Shaping a nanobody to fit a DUF433 protein

The surface this nanobody covers on its target, a DUF433 domain-containing protein from Protofrankia, is part helix and part loop. The helices offer small side chains and several acidic ones, while the loops add hydrophobic residues and an arginine.

The target sequence: MRFTRITVNPAQMGGVPCPRGLRIPVATVVGTIADRMAVGEITSELPELTAEDVREALLFAAEAVREQQLPLLAGA

The starting nanobody: DVQLVESGGGLVQPGGSLRLSCAASGRPVSSINVGWFRQAPGKAREFVVAILKTGITLDAVSLEGRFTISRDNAKNTVYLQINSLRPEDTAVYYCASSEVPIYRGQVNESLFRYWGQGTLVTVSS

The two are predicted to dock like this:
């Protein structure tokens, strides 16, 4: 699956994946869902994001986990 | 909505100390992440230190631990203690808040929704 909205730029935030070059890490987006924020709450707190950005960030994270073995304590 | 008001800025000598205050209203400080940013003349605004709603603190690596953040829930206020002040610490210091998760190494101003007006700290030799 190709992710048309996710960017990785070494000059931006140390190269962490971000939607559309925004300074909002995919990890933060995933965390908002884990905190049980509704999509409307997420976009209110991060007005630059759209619902499509949230969806693709989740899909990107799912693919990244599928392709890597992560230490149990990583990303906590 | 969260409202933030900074205070405590001023003129100090190198090596001195200051404590900045960020009085919050609208939400308890225990339910939000609160961070300090600063903007030196002619430079981009940069992250200094934050205290997350969990109580975990995050600091910018380049500041070598000279900046300490604390929270007083009863006064709904966050404090920034700045020690061993240097001329390069001269900046407008901003208090900002966020309700979204923030992780070490990934702090930046785009994650913060509400901002104070800023308070000027001047360190003169």
């Amino acid at each position: 699956m190709r992710f048309t909205r996710i960017t990785v730029n070494p000059a931006q935030m140390g190269g962490v994946p971000c939607p559309r070059g925004l300074r909002i890490p995919v990890a933060t987006v995933v965390g908002t869902i884990a905190d049980r924020m509704a999509v409307g709450e997420i976009t209110s707190e991060l007005p630059e994001l759209t619902a499509e950005d949230v969806r693709e960030a989740l899909l990107f994270a799912a693919e990244a986990v599928r392709e890597q073995q992560l230490p149990l304590l990583a990303g906590a | 909505d969260v409202q933030l008001v900074e205070s405590g800025g001023g003129l100090v000598q190198p090596g001195g100390s200051l404590r900045l205050s960020c009085a919050a209203s609208g939400r308890p400080v225990s339910s939000i992440n609160v961070g300090w940013f600063r903007q030196a003349p002619g430079k981009a605004r940069e992250f200094v230190v934050a205290i997350l709603k969990t109580g975990i603190t995050l600091d910018a690596v380049s500041l070598e631990g000279r900046f300490t953040i604390s929270r007083d829930n009863a006064k709904n206020t966050v404090y920034l203690q700045i020690n061993s002040l240097r001329p390069e610490d001269t900046a407008v210091y901003y208090c900002a808040s966020s309700e979204v998760p923030i992780y070490r190494g990934q702090v930046n101003e785009s994650l913060f929704r509400y901002w104070g007006q800023g308070t000027l700290v001047t360190v003169s030799s």

Every structure and outcome here comes from computation, and none has been measured in the lab. Residues are numbered sequentially along each chain, without an antibody numbering scheme.

At the start, the binder makes its contacts through CDR3, its third binding loop. A script chooses the mutations, and each variant is built on and compared with the incumbent, the best design so far.

The first variant combines p.Glu99Asn, p.Asn108Leu and p.Arg113His. The binder's Glu99 sits against the target's like-charged Glu45, while Asn108 and Arg113 hydrogen-bond to the target backbone at Arg23 and Ser44, respectively. For this binder, the set is predicted to be binding-neutral, so the incumbent stays. Asn99 now hydrogen-bonds to Glu45, Leu108 lies against target Met13, Arg23 and Pro25, and His113 meets target Pro47. Both original backbone bonds go while others form nearby, so gains and losses may cancel.

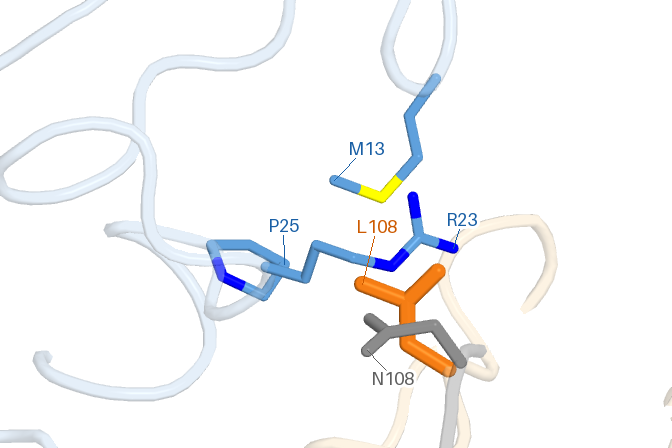
The p.Asn108Leu site with target Met13, Arg23 and Pro25, showing the old side chain in gray, the new one in orange and target residues in blue. Each close-up shows one of several predicted models, with close polar atoms joined by dashes; some don't hold up in repeat predictions, and the text doesn't count them.

Next come p.Tyr103Asp and p.Leu111Ile. Tyr103 rests on target Ala27, and Leu111 on target Ile24 and Pro25. I'd call the pair a heavy loser for predicted binding. The variant cannot be placed reliably on the target, so its contacts are unknown. A charged aspartate is plausibly a poor substitute for a ring lying against alanine.

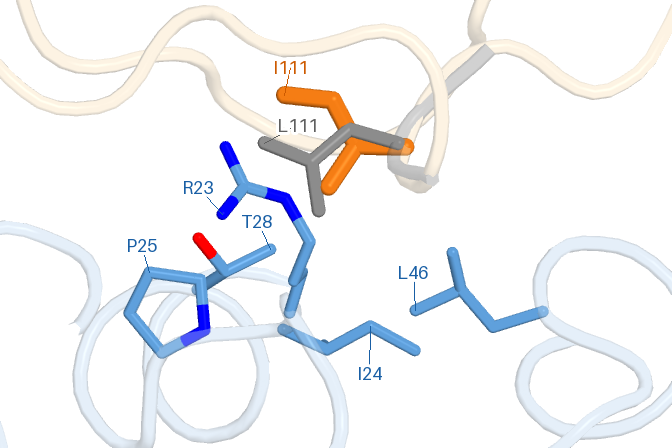
The p.Leu111Ile site with target Ile24, Pro25 and Leu46.

Another variant makes p.Tyr103Ser, p.Leu111Phe and p.Arg113Lys, changing those same nonpolar contacts and the arginine that bonds to target Ser44. Introducing them sharply decreases predicted affinity. No dependable binding geometry emerges. Serine may be too small to cover Ala27, though any of the three could be responsible.

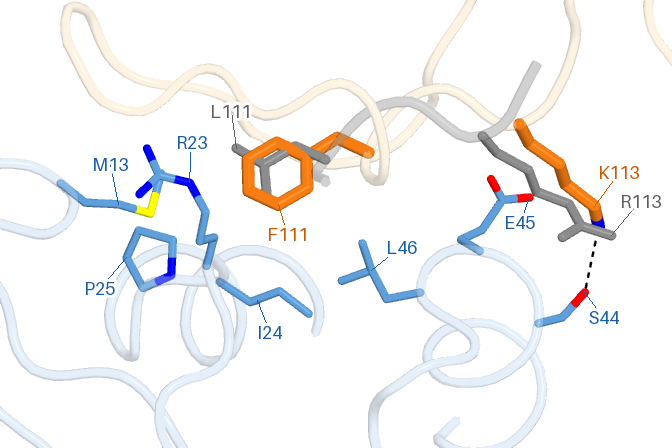
The p.Leu111Phe and p.Arg113Lys sites with target Ile24, Pro25, Ser44 and Glu45.

With p.Glu99Tyr, p.Tyr103Asp and p.Leu111Phe, the changes fall opposite target Glu45, Ala27 and Ile24. This variant is expected to associate far less readily than the incumbent. Its position on the target is uncertain, and any benefit from removing the charge beside Glu45 seems to be overwhelmed.

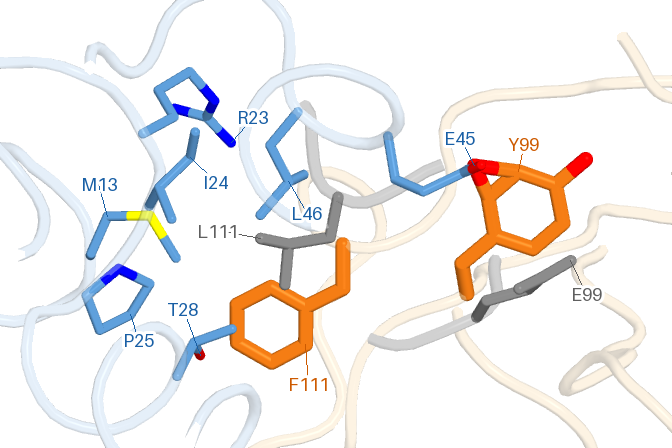
The p.Leu111Phe and p.Glu99Tyr sites with target Ile24, Pro25 and Glu45.

The pair p.Gln106Arg and p.Arg113Asn replaces a glutamine lying on target Val16 and Pro25, along with the partner of target Ser44. Against the incumbent, its computed binding is judged far worse. There is no trustworthy complex to inspect, but that nonpolar patch may be an awkward home for arginine's charge.

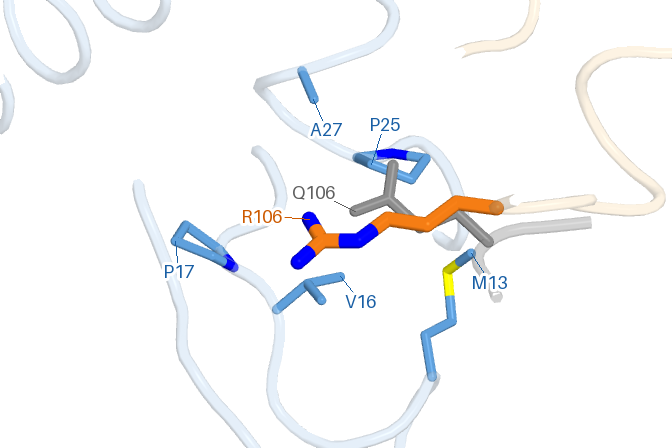
The p.Gln106Arg site, overlaid on the incumbent's pose, with target Val16 and Pro25.

Now consider p.Lys53Arg and p.Glu99Arg. Lys53, in CDR2, has no lasting contact with the target, and Glu99 still faces target Glu45. For this binder, the pair helps predicted binding, and the variant becomes the incumbent. Arg53 forms a salt bridge with target Asp35, and Arg99 forms bridges with target Glu41 and Glu45. Turning repulsion into attraction probably helps, as may arginine's longer reach at 53, but their shares cannot be separated.

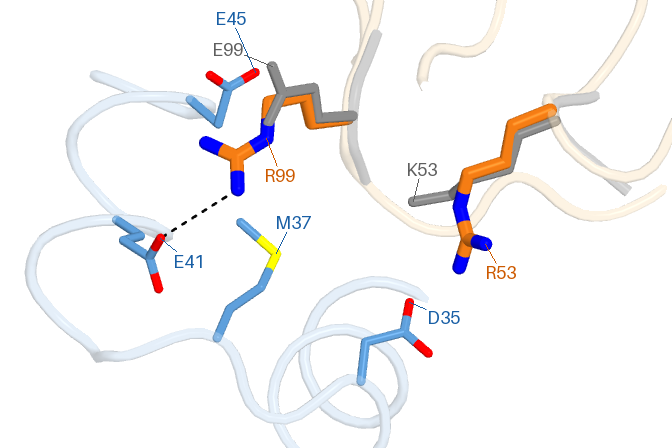
The p.Glu99Arg and p.Lys53Arg sites with target Asp35, Glu41 and Glu45.

On that background come p.Pro101Ala, p.Tyr103His and p.Ser110Gly. Pro101 covers target Gly31 and Thr32 and makes a backbone hydrogen bond to Thr28, while Tyr103 and Ser110 touch target Ala27 and Arg23. I'd call this a loser for modelled binding, by a wide margin. Ala101 only grazes Thr28, Gly110 brushes target Leu46, His103 finds no steady partner, and Arg99 loses its bridge to Glu45. Shrinking three side chains at once probably loosens the loop's fit.

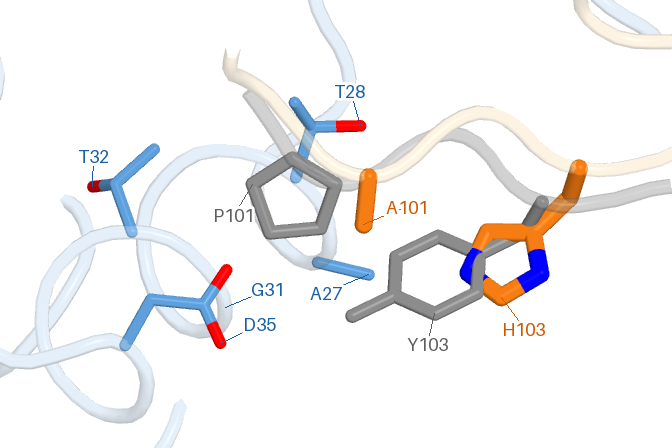
The p.Pro101Ala and p.Tyr103His sites with target Ala27, Thr28, Gly31 and Thr32.

The next variant carries p.Pro101Val, p.Gln106Leu and p.Asn108Ser. The old residues meet the target at Gly31 and Thr32, at Val16 and Pro25, and at the Arg23 backbone, respectively. Introducing the three increases predicted affinity, and all are carried forward. Val101 makes backbone hydrogen bonds to both Thr28 and Thr32 and reaches target Asp35. Leu106 covers the same patch as glutamine did, and Ser108 keeps the bond to Arg23. Unlike proline, valine has a backbone NH to donate, and leucine suits a nonpolar surface, so either could contribute.

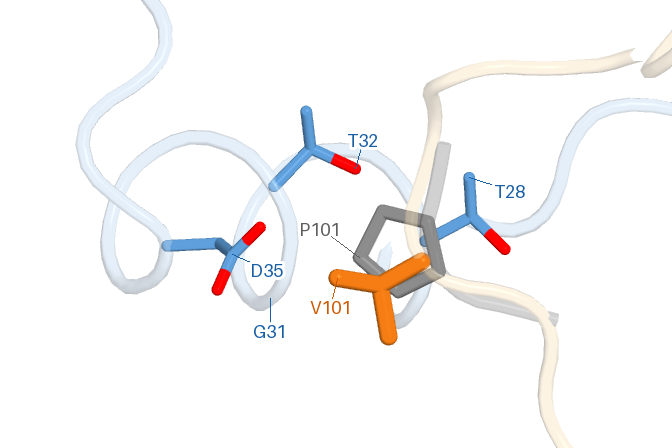
The p.Pro101Val site with target Thr28, Gly31, Thr32 and Asp35.

Then come p.Tyr103His, p.Ser108Asp and p.Leu111Phe. In this incumbent, Tyr103 touches target Ala27 and Thr28, Ser108 bonds to the Arg23 backbone, and Leu111 rests on Ile24. The variant is predicted to associate much less readily. His103 hydrogen-bonds to the Ala27 backbone, Asp108 forms a salt bridge with Arg23, and Phe111 shifts to target Met13 and Pro25. These attractive contacts do not explain the drop, although Val101's lost bond to Thr28 suggests a less well seated loop.

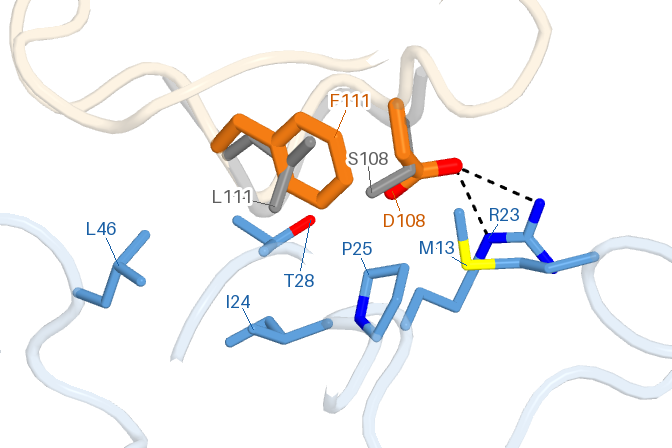
The p.Leu111Phe and p.Ser108Asp sites with target Met13, Arg23, Ile24 and Pro25.

Another combination is p.Val100Ser, p.Ser110Phe and p.Leu111Phe. Val100 nestles among target Thr28, Thr32 and Leu46, and the other two touch target Arg23 and Ile24. Set against the incumbent, its modelled binding is far worse. The complex is too uncertain to read. Losing valine's nonpolar contact could be costly, as could crowding in two rings.

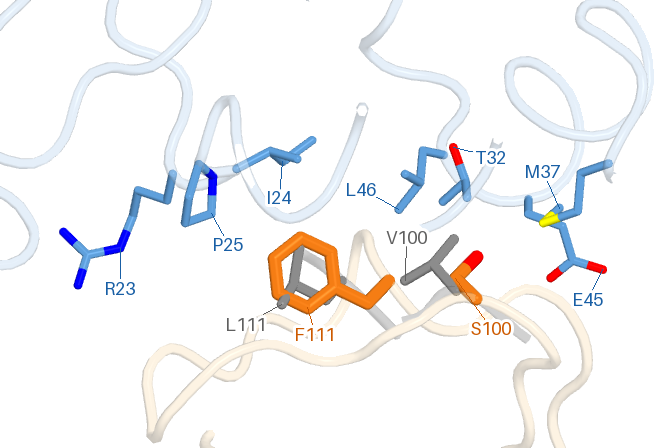
The p.Leu111Phe and p.Val100Ser sites with target Ile24, Thr32 and Leu46.

The mutations p.Tyr103Val, p.Leu111Asp and p.Arg113His alter the binder's contacts with target Ala27 and Thr28, with Ile24, and with Ser44, Glu45 and Pro47. For this binder, they greatly hinder predicted binding. No clear docking arrangement results, but pressing a carboxylate against isoleucine would be expected to carry a cost in lost hydration.

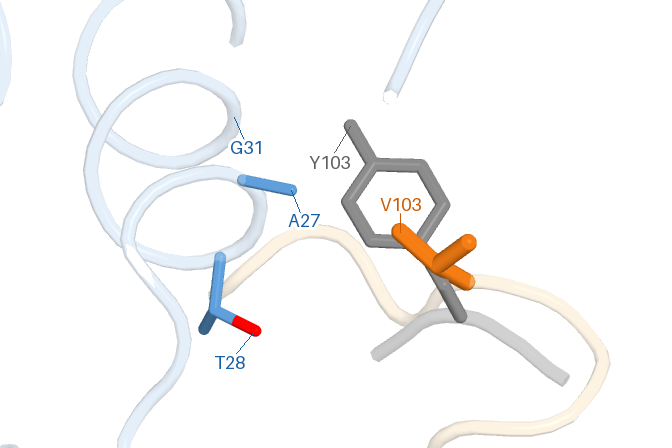
The p.Tyr103Val site with target Ala27, Thr28 and Gly31.

With p.Val100Asn, p.Val101Ile and p.Ser108Asn, both valines beside target Thr28 and Thr32 change, as does the serine bonded to Arg23. I'd call the set a major loser for predicted binding, and it leaves the nanobody's placement unresolved. Earlier incumbents had Asn108, so suspicion falls more on the valine replacements.

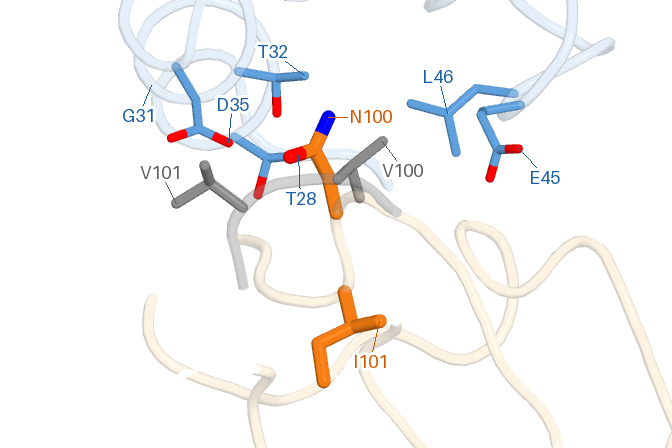
The p.Val100Asn and p.Val101Ile sites, overlaid on the incumbent's pose, with target Thr28, Thr32 and Leu46.

Next are p.Ser98Gly, p.Tyr103Phe and p.Leu106Gln. Ser98 just skims target Glu45, Tyr103 lies on Ala27 and Thr28, and Leu106 covers Val16 and Pro25. Introducing them lowers computed affinity steeply, with no reliable contacts to show why. Glycine may make the base of the loop too flexible, and glutamine gives up leucine's nonpolar surface.

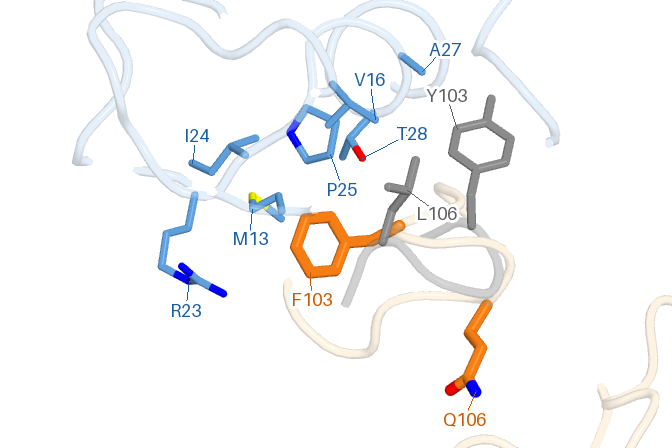
The p.Tyr103Phe and p.Leu106Gln sites with target Val16, Pro25, Ala27 and Thr28.

The pair p.Val34Thr and p.Ser110Ala changes a CDR1 residue with no regular target contact and the serine beside target Arg23. This variant is expected to associate far less readily than the incumbent. It settles into no convincing orientation. Perhaps Val34 supports the nanobody's own structure, but the contacts offer no explanation.

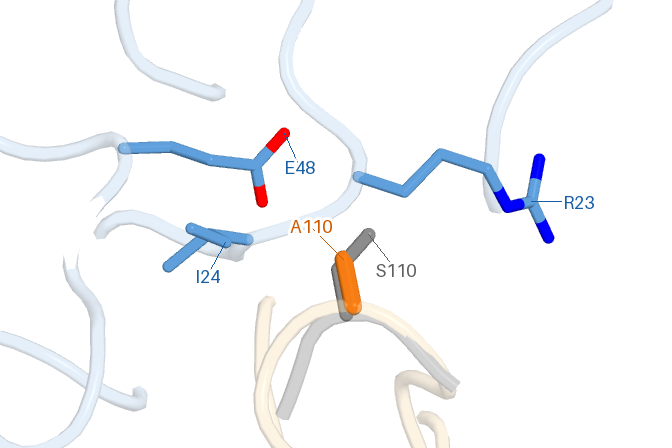
The p.Ser110Ala site, overlaid on the incumbent's pose, with target Arg23, Ile24 and Glu48.

The trio p.Val100Ser, p.Val101Lys and p.Ser108Gln again changes the valines on the target helix and the partner of the Arg23 backbone. Compared with the incumbent, its predicted binding is judged much worse. Lysine could in principle pair with target Asp35, but no credible structure supports that. The helix seems to prefer compact nonpolar neighbors here.

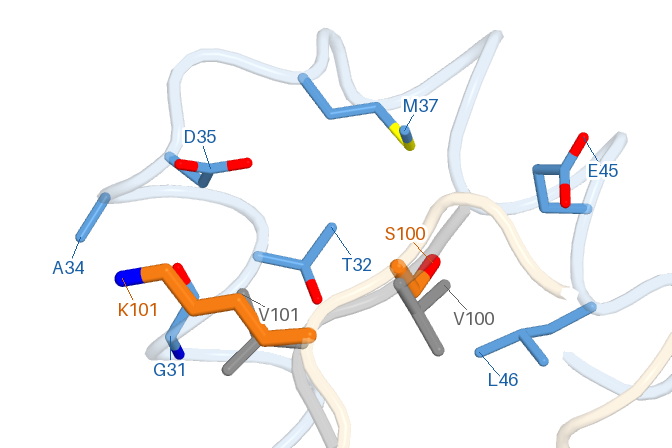
The p.Val101Lys and p.Val100Ser sites, overlaid on the incumbent's pose, with target Thr32, Asp35 and Leu46.

Now take p.Tyr103Phe, p.Arg104Pro and p.Ser110Ala. Tyr103 touches target Ala27 and Thr28, Arg104 has no consistent partner on the target, and Ser110 touches Arg23. For this binder, the set helps predicted binding, and all three enter the incumbent. Phe103 stays on Ala27, Ala110 stays on Arg23, and Pro104 makes no steady contact, so the contacts do not explain the gain. Proline may stiffen the loop in a useful shape. The other two mutations each appeared in a much poorer variant, which shows how little a combined result says about one member.

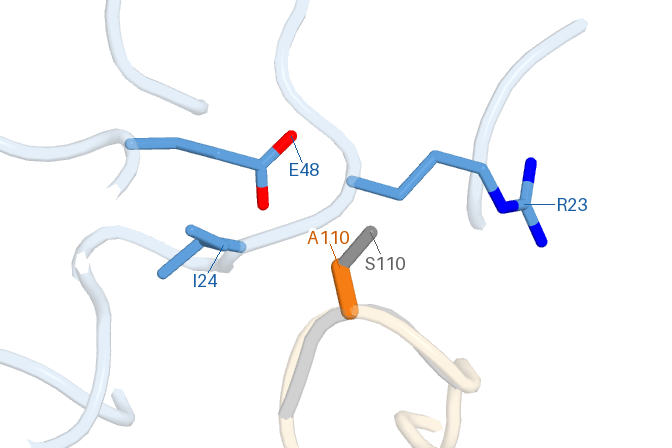
The p.Ser110Ala site with target Arg23, Ile24 and Glu48.

Another variant brings p.Val101Ile, p.Val107Leu and p.Ala110Val. Val101 bonds through its backbone to target Thr28 and Thr32, Val107 lightly brushes target Met13, and Ala110 rests on Arg23. I'd call it a loser for predicted binding, and the incumbent stays. Ile101 still touches Gly31 and Asp35 but loses the backbone bonds, Leu107 adds little, and Val110 moves to target Ile24. Arg99 also loses its bridge to Glu45. The extra bulk may lift the loop from its seat.

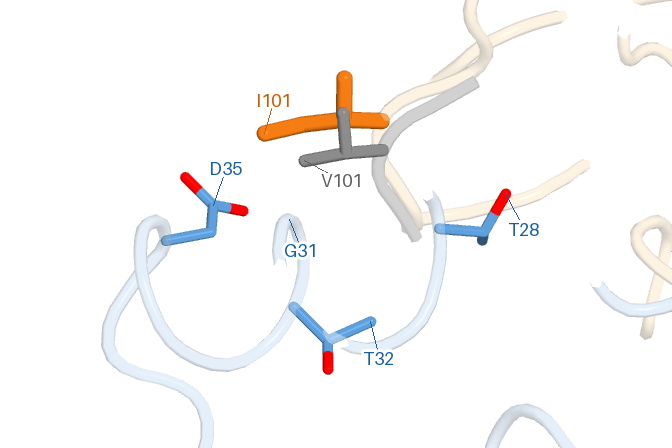
The p.Val101Ile site with target Thr28, Gly31, Thr32 and Asp35.

The best design overall therefore carries p.Lys53Arg, p.Glu99Arg, p.Pro101Val, p.Tyr103Phe, p.Arg104Pro, p.Gln106Leu, p.Asn108Ser and p.Ser110Ala. It is predicted to bind far better than the starting nanobody, and its interface is modelled with confidence.

Its sequence: DVQLVESGGGLVQPGGSLRLSCAASGRPVSSINVGWFRQAPGKAREFVVAILRTGITLDAVSLEGRFTISRDNAKNTVYLQINSLRPEDTAVYYCASSRVVIFPGLVSEALFRYWGQGTLVTVSS

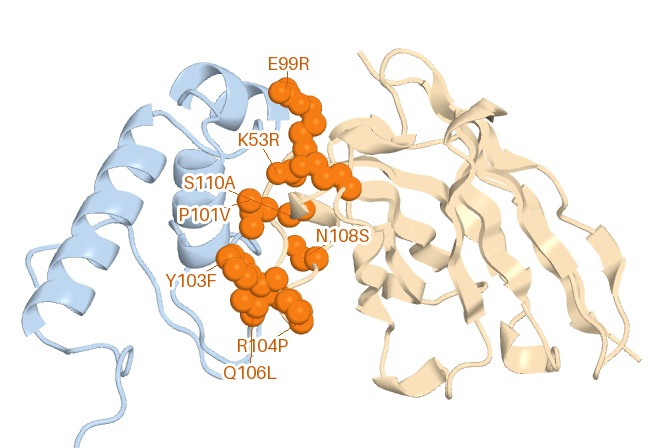
The whole final complex, with the target in pale blue, the binder in pale orange and side chains that differ from the start as orange spheres.

The predictions favor a binder that meets the target's acidic residues with arginine: Arg53 opposite Asp35, and Arg99 opposite Glu41 and Glu45. At the center, they favor compact nonpolar side chains, with Val100 against target Thr28, Thr32 and Leu46, and Val101 close enough for backbone hydrogen bonds to the helix. Around these, they favor phenylalanine or tyrosine at 103 over target Ala27, leucine at 106 over Val16 and Pro25, and leucine at 111 on Ile24. The binder's Ser108 and Arg113 hydrogen-bond to the target backbone, although a variant replacing both positions fares about as well as its incumbent. Alanine or serine fits at 110, and proline at 104 may help indirectly.

The predictions argue against an acid at binder position 99, polar residues at 100, side chains larger than valine at 101 and added bulk at 110. Every variant that replaces Leu111, or puts aspartate, serine, histidine or valine at 103, also fares far worse. Because mutations always arrive in groups, these are patterns across variants, and together they favor matching charges at the edge of the site while keeping CDR3's close nonpolar fit.